# Single swaps in a nanobody against a Mitsuokella DUF370 protein

The target is a DUF370 domain-containing protein from Mitsuokella, and the sequence used may be just one domain of it. Its modelled binding site combines a largely hydrophobic helical surface with a strand and an acidic loop.

Target sequence: MFLHLGSGVSVRTKDVIAIHDYTLFAAGDGIDYFGRLKEKKKIVDVTGGEDEPKSLVLTADLAYLSILSATTLANRTRLAWDKG

Starting nanobody (VHH) sequence: QVQLVESGGGLVQAGGSLRLSCAASGRTNGNYPMGWFRQAPGKEREFVAAIILLLDRIYYADSVKGRFTISRDNAKNTVYLQMNSLKPEDTAVYYCAAAPPGSGKIRSPETYDYWGQGTQVTVSS

Here is the predicted structure of the unmutated complex.
């Protein structure tokens, strides 16, 4: 089963580690983490470039920026956000 | 808290160039979207250009594309607006602005929480 992230990009739902609100990585300690992923070319930007992303989807290898909200993506995958 | 200070405005003849600077102070980071807006007397504030450094994204109003360039000096926490081929219609007070990340539409002045004092640009014909 696949999770569609926008712009024709999909990932397997079983490969999804986490789905986060984008602001987690645009502030605080998340900025440094995002910067390290960017330096190692582990960010895939699937937003189309018009608006700020709404979510970041983590897999083992890559992190995907999506215009779809974390809530929307979680509903499609039926994955629960685990903050604990 | 972010403070913004513009500089570089002035009087220039049509066809000339000016470079505006916006120095940011306070808690600084590359993740705040920053932009330039302008307001002519009797008109609404209009979007000119914006940059989101974290995402390597730059935006321009159609009226300034090809003539204006937004850039950043990473070492100085300063954003620039290089204005070339200036026209009398570019005459306005130019404002630097910054928004918290994830705030939404980059072209809308309502998105921006922090504003500079403004700098006057006057282009004579």
């Amino acid at each position: 089963m696949f999770l569609h992230l926008g712009s024709g990009v999909s990932v397997r739902t079983k490969d999804v580690i986490a789905i986060h609100d984008y602001t987690l990585f645009a502030a605080g300690d998340g900025i440094d983490y995002f910067g390290r992923l960017k330096e190692k070319k582990k960010i895939v930007d699937v937003t189309g470039g018009e608006d700020e992303p709404k979510s970041l989807v983590l897999t083992a290898d890559l992190a995907y920026l999506s215009i779809l909200s974390a809530t929307t993506l979680a509903n499609r995958t039926r994955l629960a956000w685990d903050k604990g | 808290q972010v403070q913004l200070v513009e500089s570089g405005g002035g009087l220039v003849q049509a066809g000339g160039s000016l470079r505006l600077s916006c120095a940011a102070s306070g808690r600084t980071n590359g993740n705040y979207p920053m932009g330039w807006f302008r307001q002519a007397p009797g008109k609404e504030r209009e979007f000119v250009a914006a940059i989101i450094l974290l995402l390597d994204r730059i935006y321009y109003a159609d009226s300034v594309k090809g003539r204006f360039t937004i850039s950043r000096d990473n070492a100085k926490n300063t954003v620039y607006l290089q204005m070339n081929s200036l026209k009398p219609e570019d005459t306005a007070v130019y404002y630097c602005a910054a928004a918290p990340p994830g705030s939404g539409k980059i072209r809308s002045p309502e998105t921006y929480d922090y504003w500079g004092q403004g700098t006057q640009v006057t282009v004579s014909s």

Numbering runs sequentially along each chain and follows no antibody scheme. In the starting design, the binder's CDR1 meets target A26 and I31, CDR2 reaches from target F34 and K38 to the acidic loop, and CDR3 contacts target A26 and E52. All structures and binding effects described here are computed predictions, and none has been measured.

## 1. G104H

Predicted affinity falls with the CDR3 swap G104H. The glycine backbone hydrogen-bonds to target E52, whereas the mutant cannot be placed reliably on the target. The loop may need glycine's small size or flexibility, and the starting design is kept.

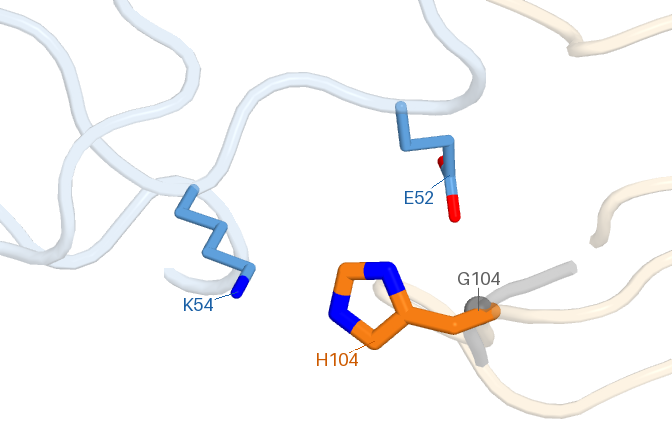
Binder swap G104H near target E52 and K54, with the old side chain in gray, the new one in orange and target residues in blue. The close-ups each come from a single predicted structure, whose polar contacts are dashed; the text follows the consensus of the predictions, so the two can differ.

## 2. D56G

D56G, in CDR2, makes predicted affinity fall sharply and is discarded. The aspartate forms a salt bridge with target K38, and the mutant has no dependable binding pose. Glycine removes the charge and may also loosen the loop, either of which could contribute.

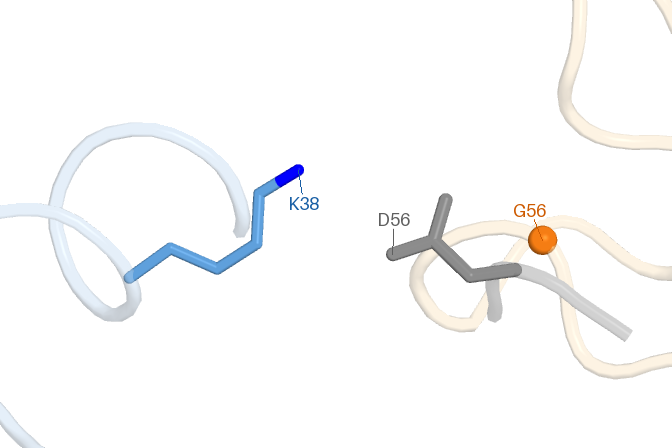
Binder swap D56G beside target K38.

## 3. S103D

With S103D in CDR3, predicted affinity falls, so serine stays. Its backbone hydrogen-bonds to target E52, but the mutant's placement is too uncertain to assign contacts. Repulsion between the new carboxylate and the target's acidic loop is a plausible cause.

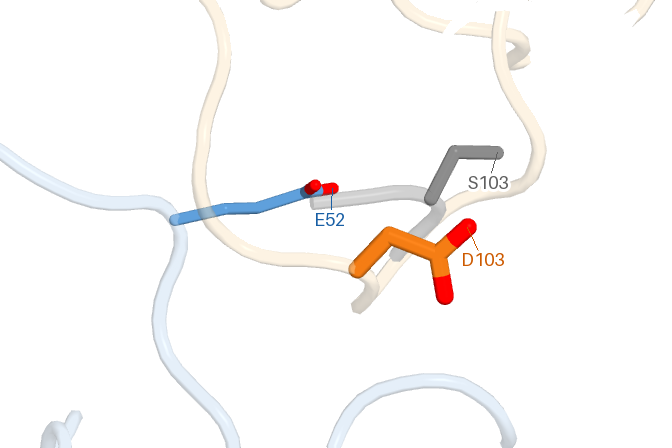
Binder swap S103D beside target E52.

## 4. G30S

Predicted affinity rises with the CDR1 swap G30S. Glycine has no consistent contact with the target, and serine only grazes target I31. Nearby, the hydrogen bond to the backbone of target A26 passes from binder N31 to N29, while binder R107 gains packing against target E50. The benefit may therefore be indirect, arising from how the loops settle. This mutant becomes the best design so far, and G30S is carried forward.

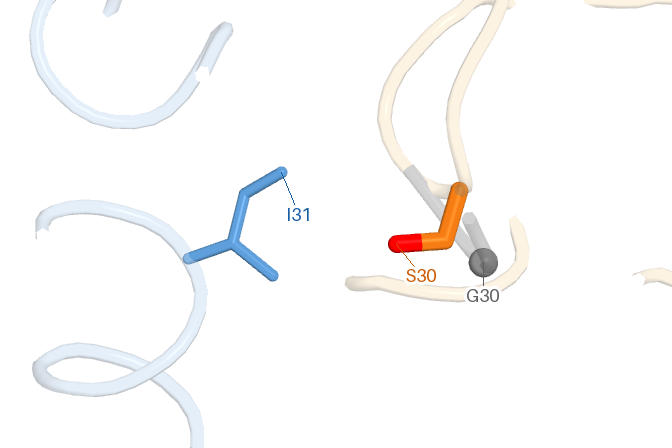
Binder swap G30S beside target I31.

## 5. G104H with S30 present

When G104H is made in the G30S design, predicted affinity falls. Histidine keeps the backbone hydrogen bond to target E52 and rests against target K54, but binder R107 loses its packing with target E50. Since the swap is unfavorable in both backgrounds, a bulky side chain here probably disturbs CDR3. Glycine is retained.

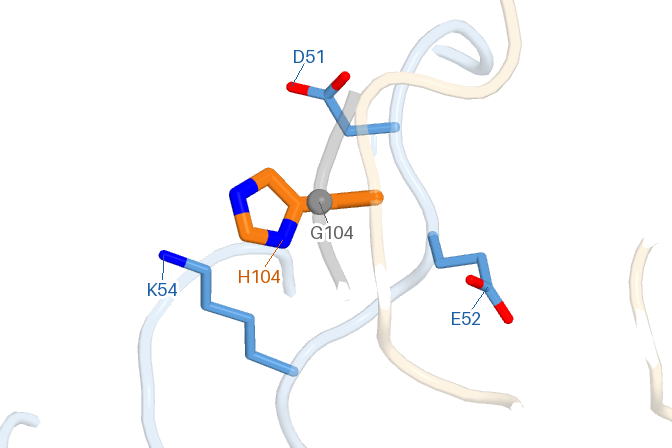
Binder swap G104H with target D51, E52 and K54.

## 6. R107A

The CDR3 mutant R107A shows a fall in predicted affinity and is set aside. Arginine lies against target E50 and forms a salt bridge with it, whereas alanine makes no lasting contact. The backbone hydrogen bond from binder G104 to target E52 also disappears. A long, positive side chain appears both to complement the acidic loop and to help position CDR3.

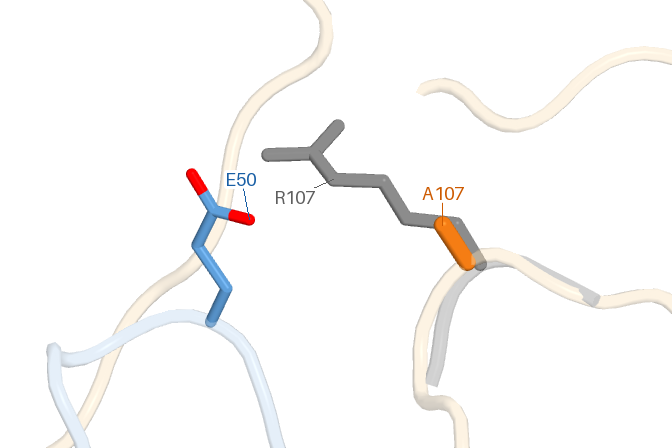
Binder swap R107A beside target E50.

## 7. D56Q

Predicted affinity falls when CDR2 takes the swap D56Q. Glutamine still touches target K38, but its neutral amide cannot reproduce the salt bridge. Together with D56G, this suggests that the negative charge matters beyond simply filling the space. Aspartate stays.

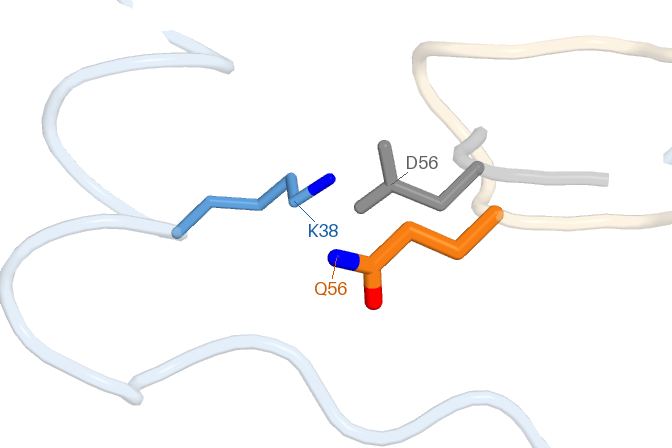
Binder swap D56Q beside target K38.

## 8. P33K

P33K, in CDR1, brings a fall in predicted affinity and is not kept. Proline's packing against target E52 gives way to a salt bridge. Binder N31 regains its hydrogen bond to the backbone of target A26, and binder L54 and P101 now contact target Y22. However, binder R57 no longer packs against target G49, and binder G104 loses its backbone hydrogen bond to target E52. The new charge pair apparently does not make up for a disturbed fit along the acidic loop.

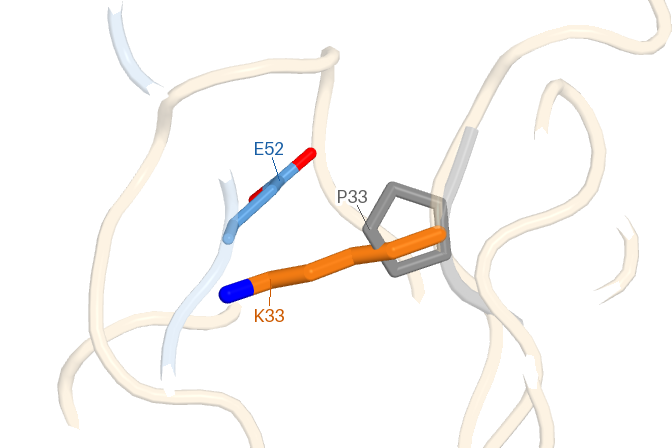
Binder swap P33K beside target E52.

## 9. Y59W

With the CDR2 swap Y59W, predicted affinity falls. Tyrosine hydrogen-bonds to the backbone of target G49 and E50 and lies against E50, while tryptophan keeps only the bond to G49. Binder R107 also loses its packing with target E50, although binder N31 recovers its bond to the backbone of target A26. The larger ring, which lacks a hydroxyl, seems to fit the acidic loop less well, and tyrosine is retained.

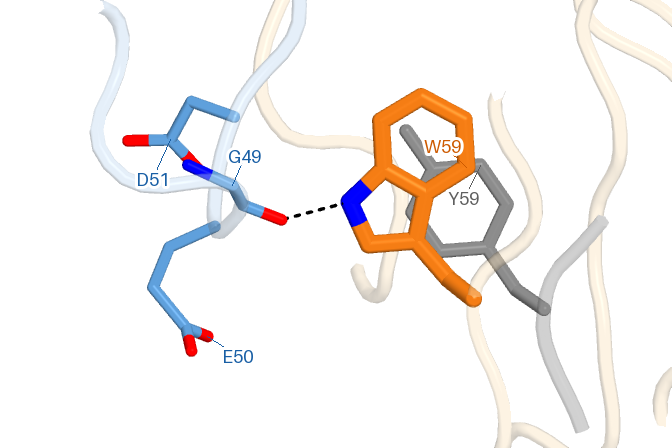
Binder swap Y59W with target G49, E50 and D51.

## 10. S30P

S30P, in CDR1, leaves predicted affinity essentially unchanged. Serine's faint contact with target I31 is lost, and proline makes no steady contact of its own. Both residues restrict the backbone more than glycine does, which may matter more here than touching the target. The best design so far keeps S30.

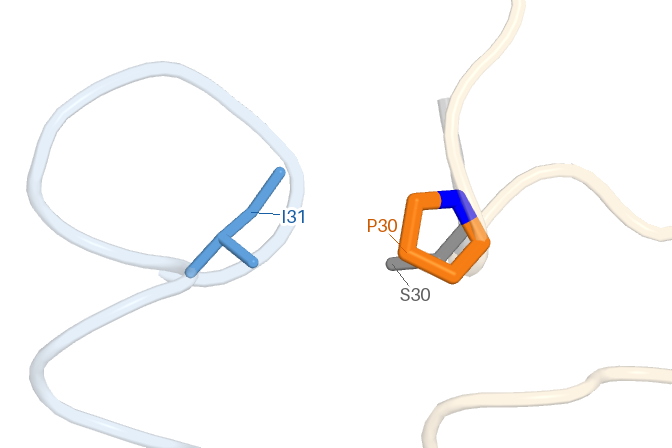
Binder swap S30P beside target I31.

## 11. N29D

Predicted affinity holds about level with N29D in CDR1. Aspartate preserves the packing against target I31 but lacks asparagine's hydrogen bond to the backbone of target A26. That bond thus appears to add little on balance. The swap is not carried forward.

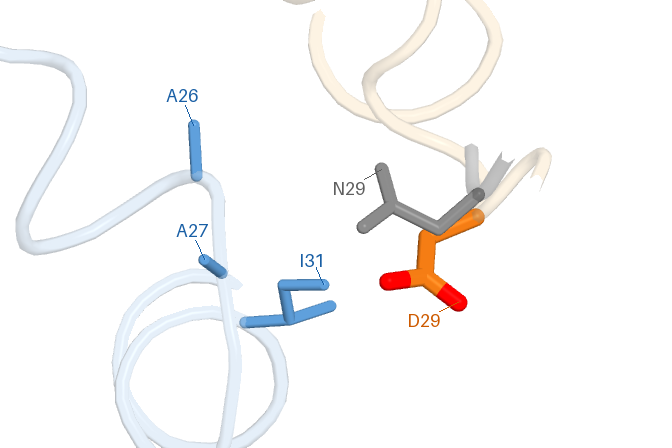
Binder swap N29D with target A26, A27 and I31.

## 12. P33N

For the CDR1 mutant P33N, predicted affinity falls. A hydrogen bond to target E52 replaces proline's packing, binder N31 bonds to the backbone of target A26, and binder L54 gains contact with target Y22 and F25. As with lysine, binder R57 loses its packing with target G49, and binder G104 loses its bond to target E52. Binder I106 also loses contact with that glutamate. The shared losses suggest that the compact, rigid proline supports the fit of neighboring loops, and it stays.

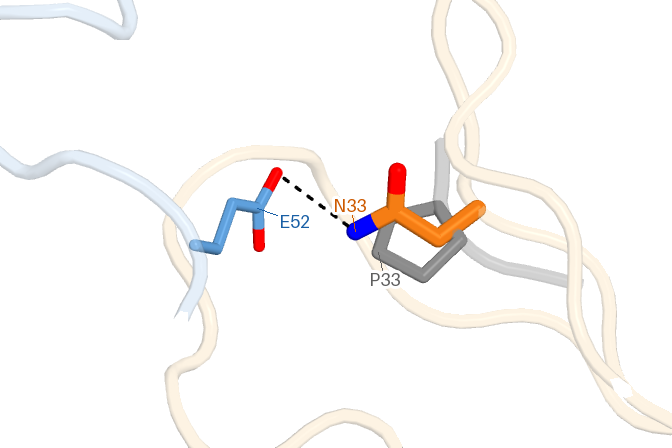
Binder swap P33N beside target E52.

## 13. S103K

The CDR3 swap S103K makes little difference to predicted affinity and is not adopted. The backbone hydrogen bond to target E52 persists, though packing is lost between binder N29 and target I31 and between binder R107 and target E50. A contact made through the backbone may explain why lysine is tolerated, while the earlier cost of aspartate is consistent with charge repulsion.

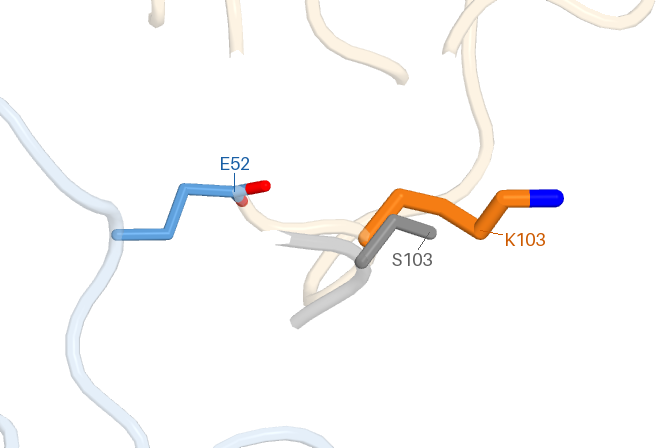
Binder swap S103K beside target E52.

## 14. R57S

Predicted affinity falls steeply with R57S in CDR2. Arginine forms a salt bridge with target D45, hydrogen-bonds to target T47 and the backbone of target D51, and lies against target G49. The mutant yields no trustworthy pose. Serine presumably lacks the reach and charge to engage both strand and loop, and arginine is kept.

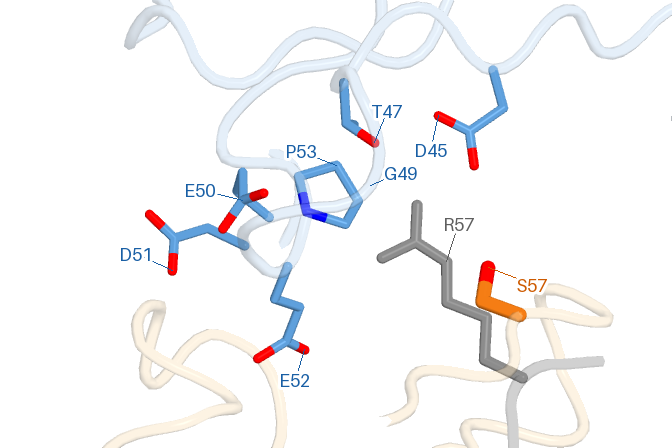
Binder swap R57S with target D45, T47 and G49 through P53.

## 15. N31S

With N31S in CDR1, predicted affinity rises. In the G30S design, asparagine hydrogen-bonds to the backbone of target F25, whereas serine only brushes target Y22, F25 and A26. These contacts do not explain the gain, although a smaller side chain might sit more easily against the helix. The mutant, carrying both G30S and N31S, becomes the best design so far.

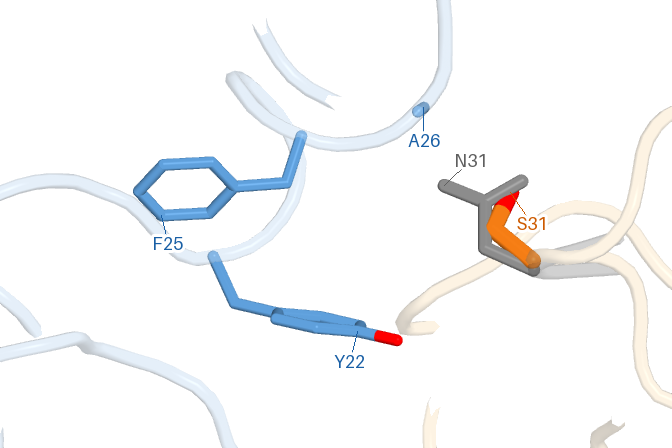
Binder swap N31S with target Y22, F25 and A26.

## 16. P101R

P101R, in CDR3, causes a large fall in predicted affinity and is discarded. Proline rests against target A26, and no reliable placement emerges for the mutant. Arginine may be too bulky for this spot, or CDR3 may depend on proline for its shape.

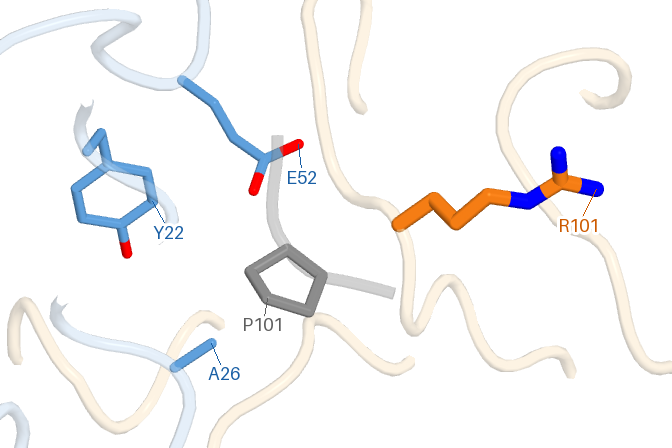
Binder swap P101R laid onto the earlier design's pose, with target Y22, A26 and E52.

## The final design and what the target favors

The best design overall carries G30S and N31S. Its predicted affinity is far above that of the starting design, and its interface is modelled with moderate confidence.

Final sequence: QVQLVESGGGLVQAGGSLRLSCAASGRTNSSYPMGWFRQAPGKEREFVAAIILLLDRIYYADSVKGRFTISRDNAKNTVYLQMNSLKPEDTAVYYCAAAPPGSGKIRSPETYDYWGQGTQVTVSS

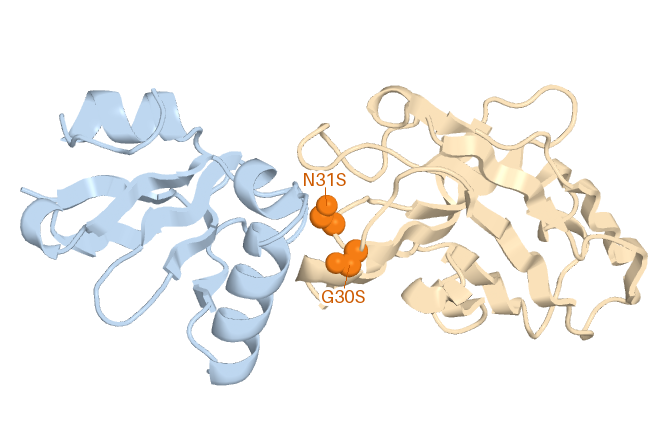
The whole final complex, with the target in pale blue, the binder in pale orange and the side chains changed by G30S and N31S as orange spheres.

The predictions favor a binder whose CDR2 and CDR3 match the target's charges at specific places. Binder R57 supplies a long, positive side chain for target D45 and the adjoining loop, binder D56 a negative one for target K38, and binder R107 a positive one for target E50. Tyrosine is preferred to tryptophan at binder position 59. Binder L54 and L55 together cover target Y22, F34 and P53 with hydrophobic side chains, although no swap tests them.

Around target E52, the models favor preserving the backbone hydrogen bonds from binder G102, S103 and G104 and the packing of binder I106, along with the prolines at binder positions 33 and 101. In CDR1, they favor serine at 31 and serine or proline at 30, and accept asparagine or aspartate at 29.

The predictions argue against neutralizing binder positions 56, 57 or 107, placing aspartate at 103 or adding bulk at 104. They also disfavor trading binder P33 or P101 for a polar or charged side chain, even where it offers a new bond to the target.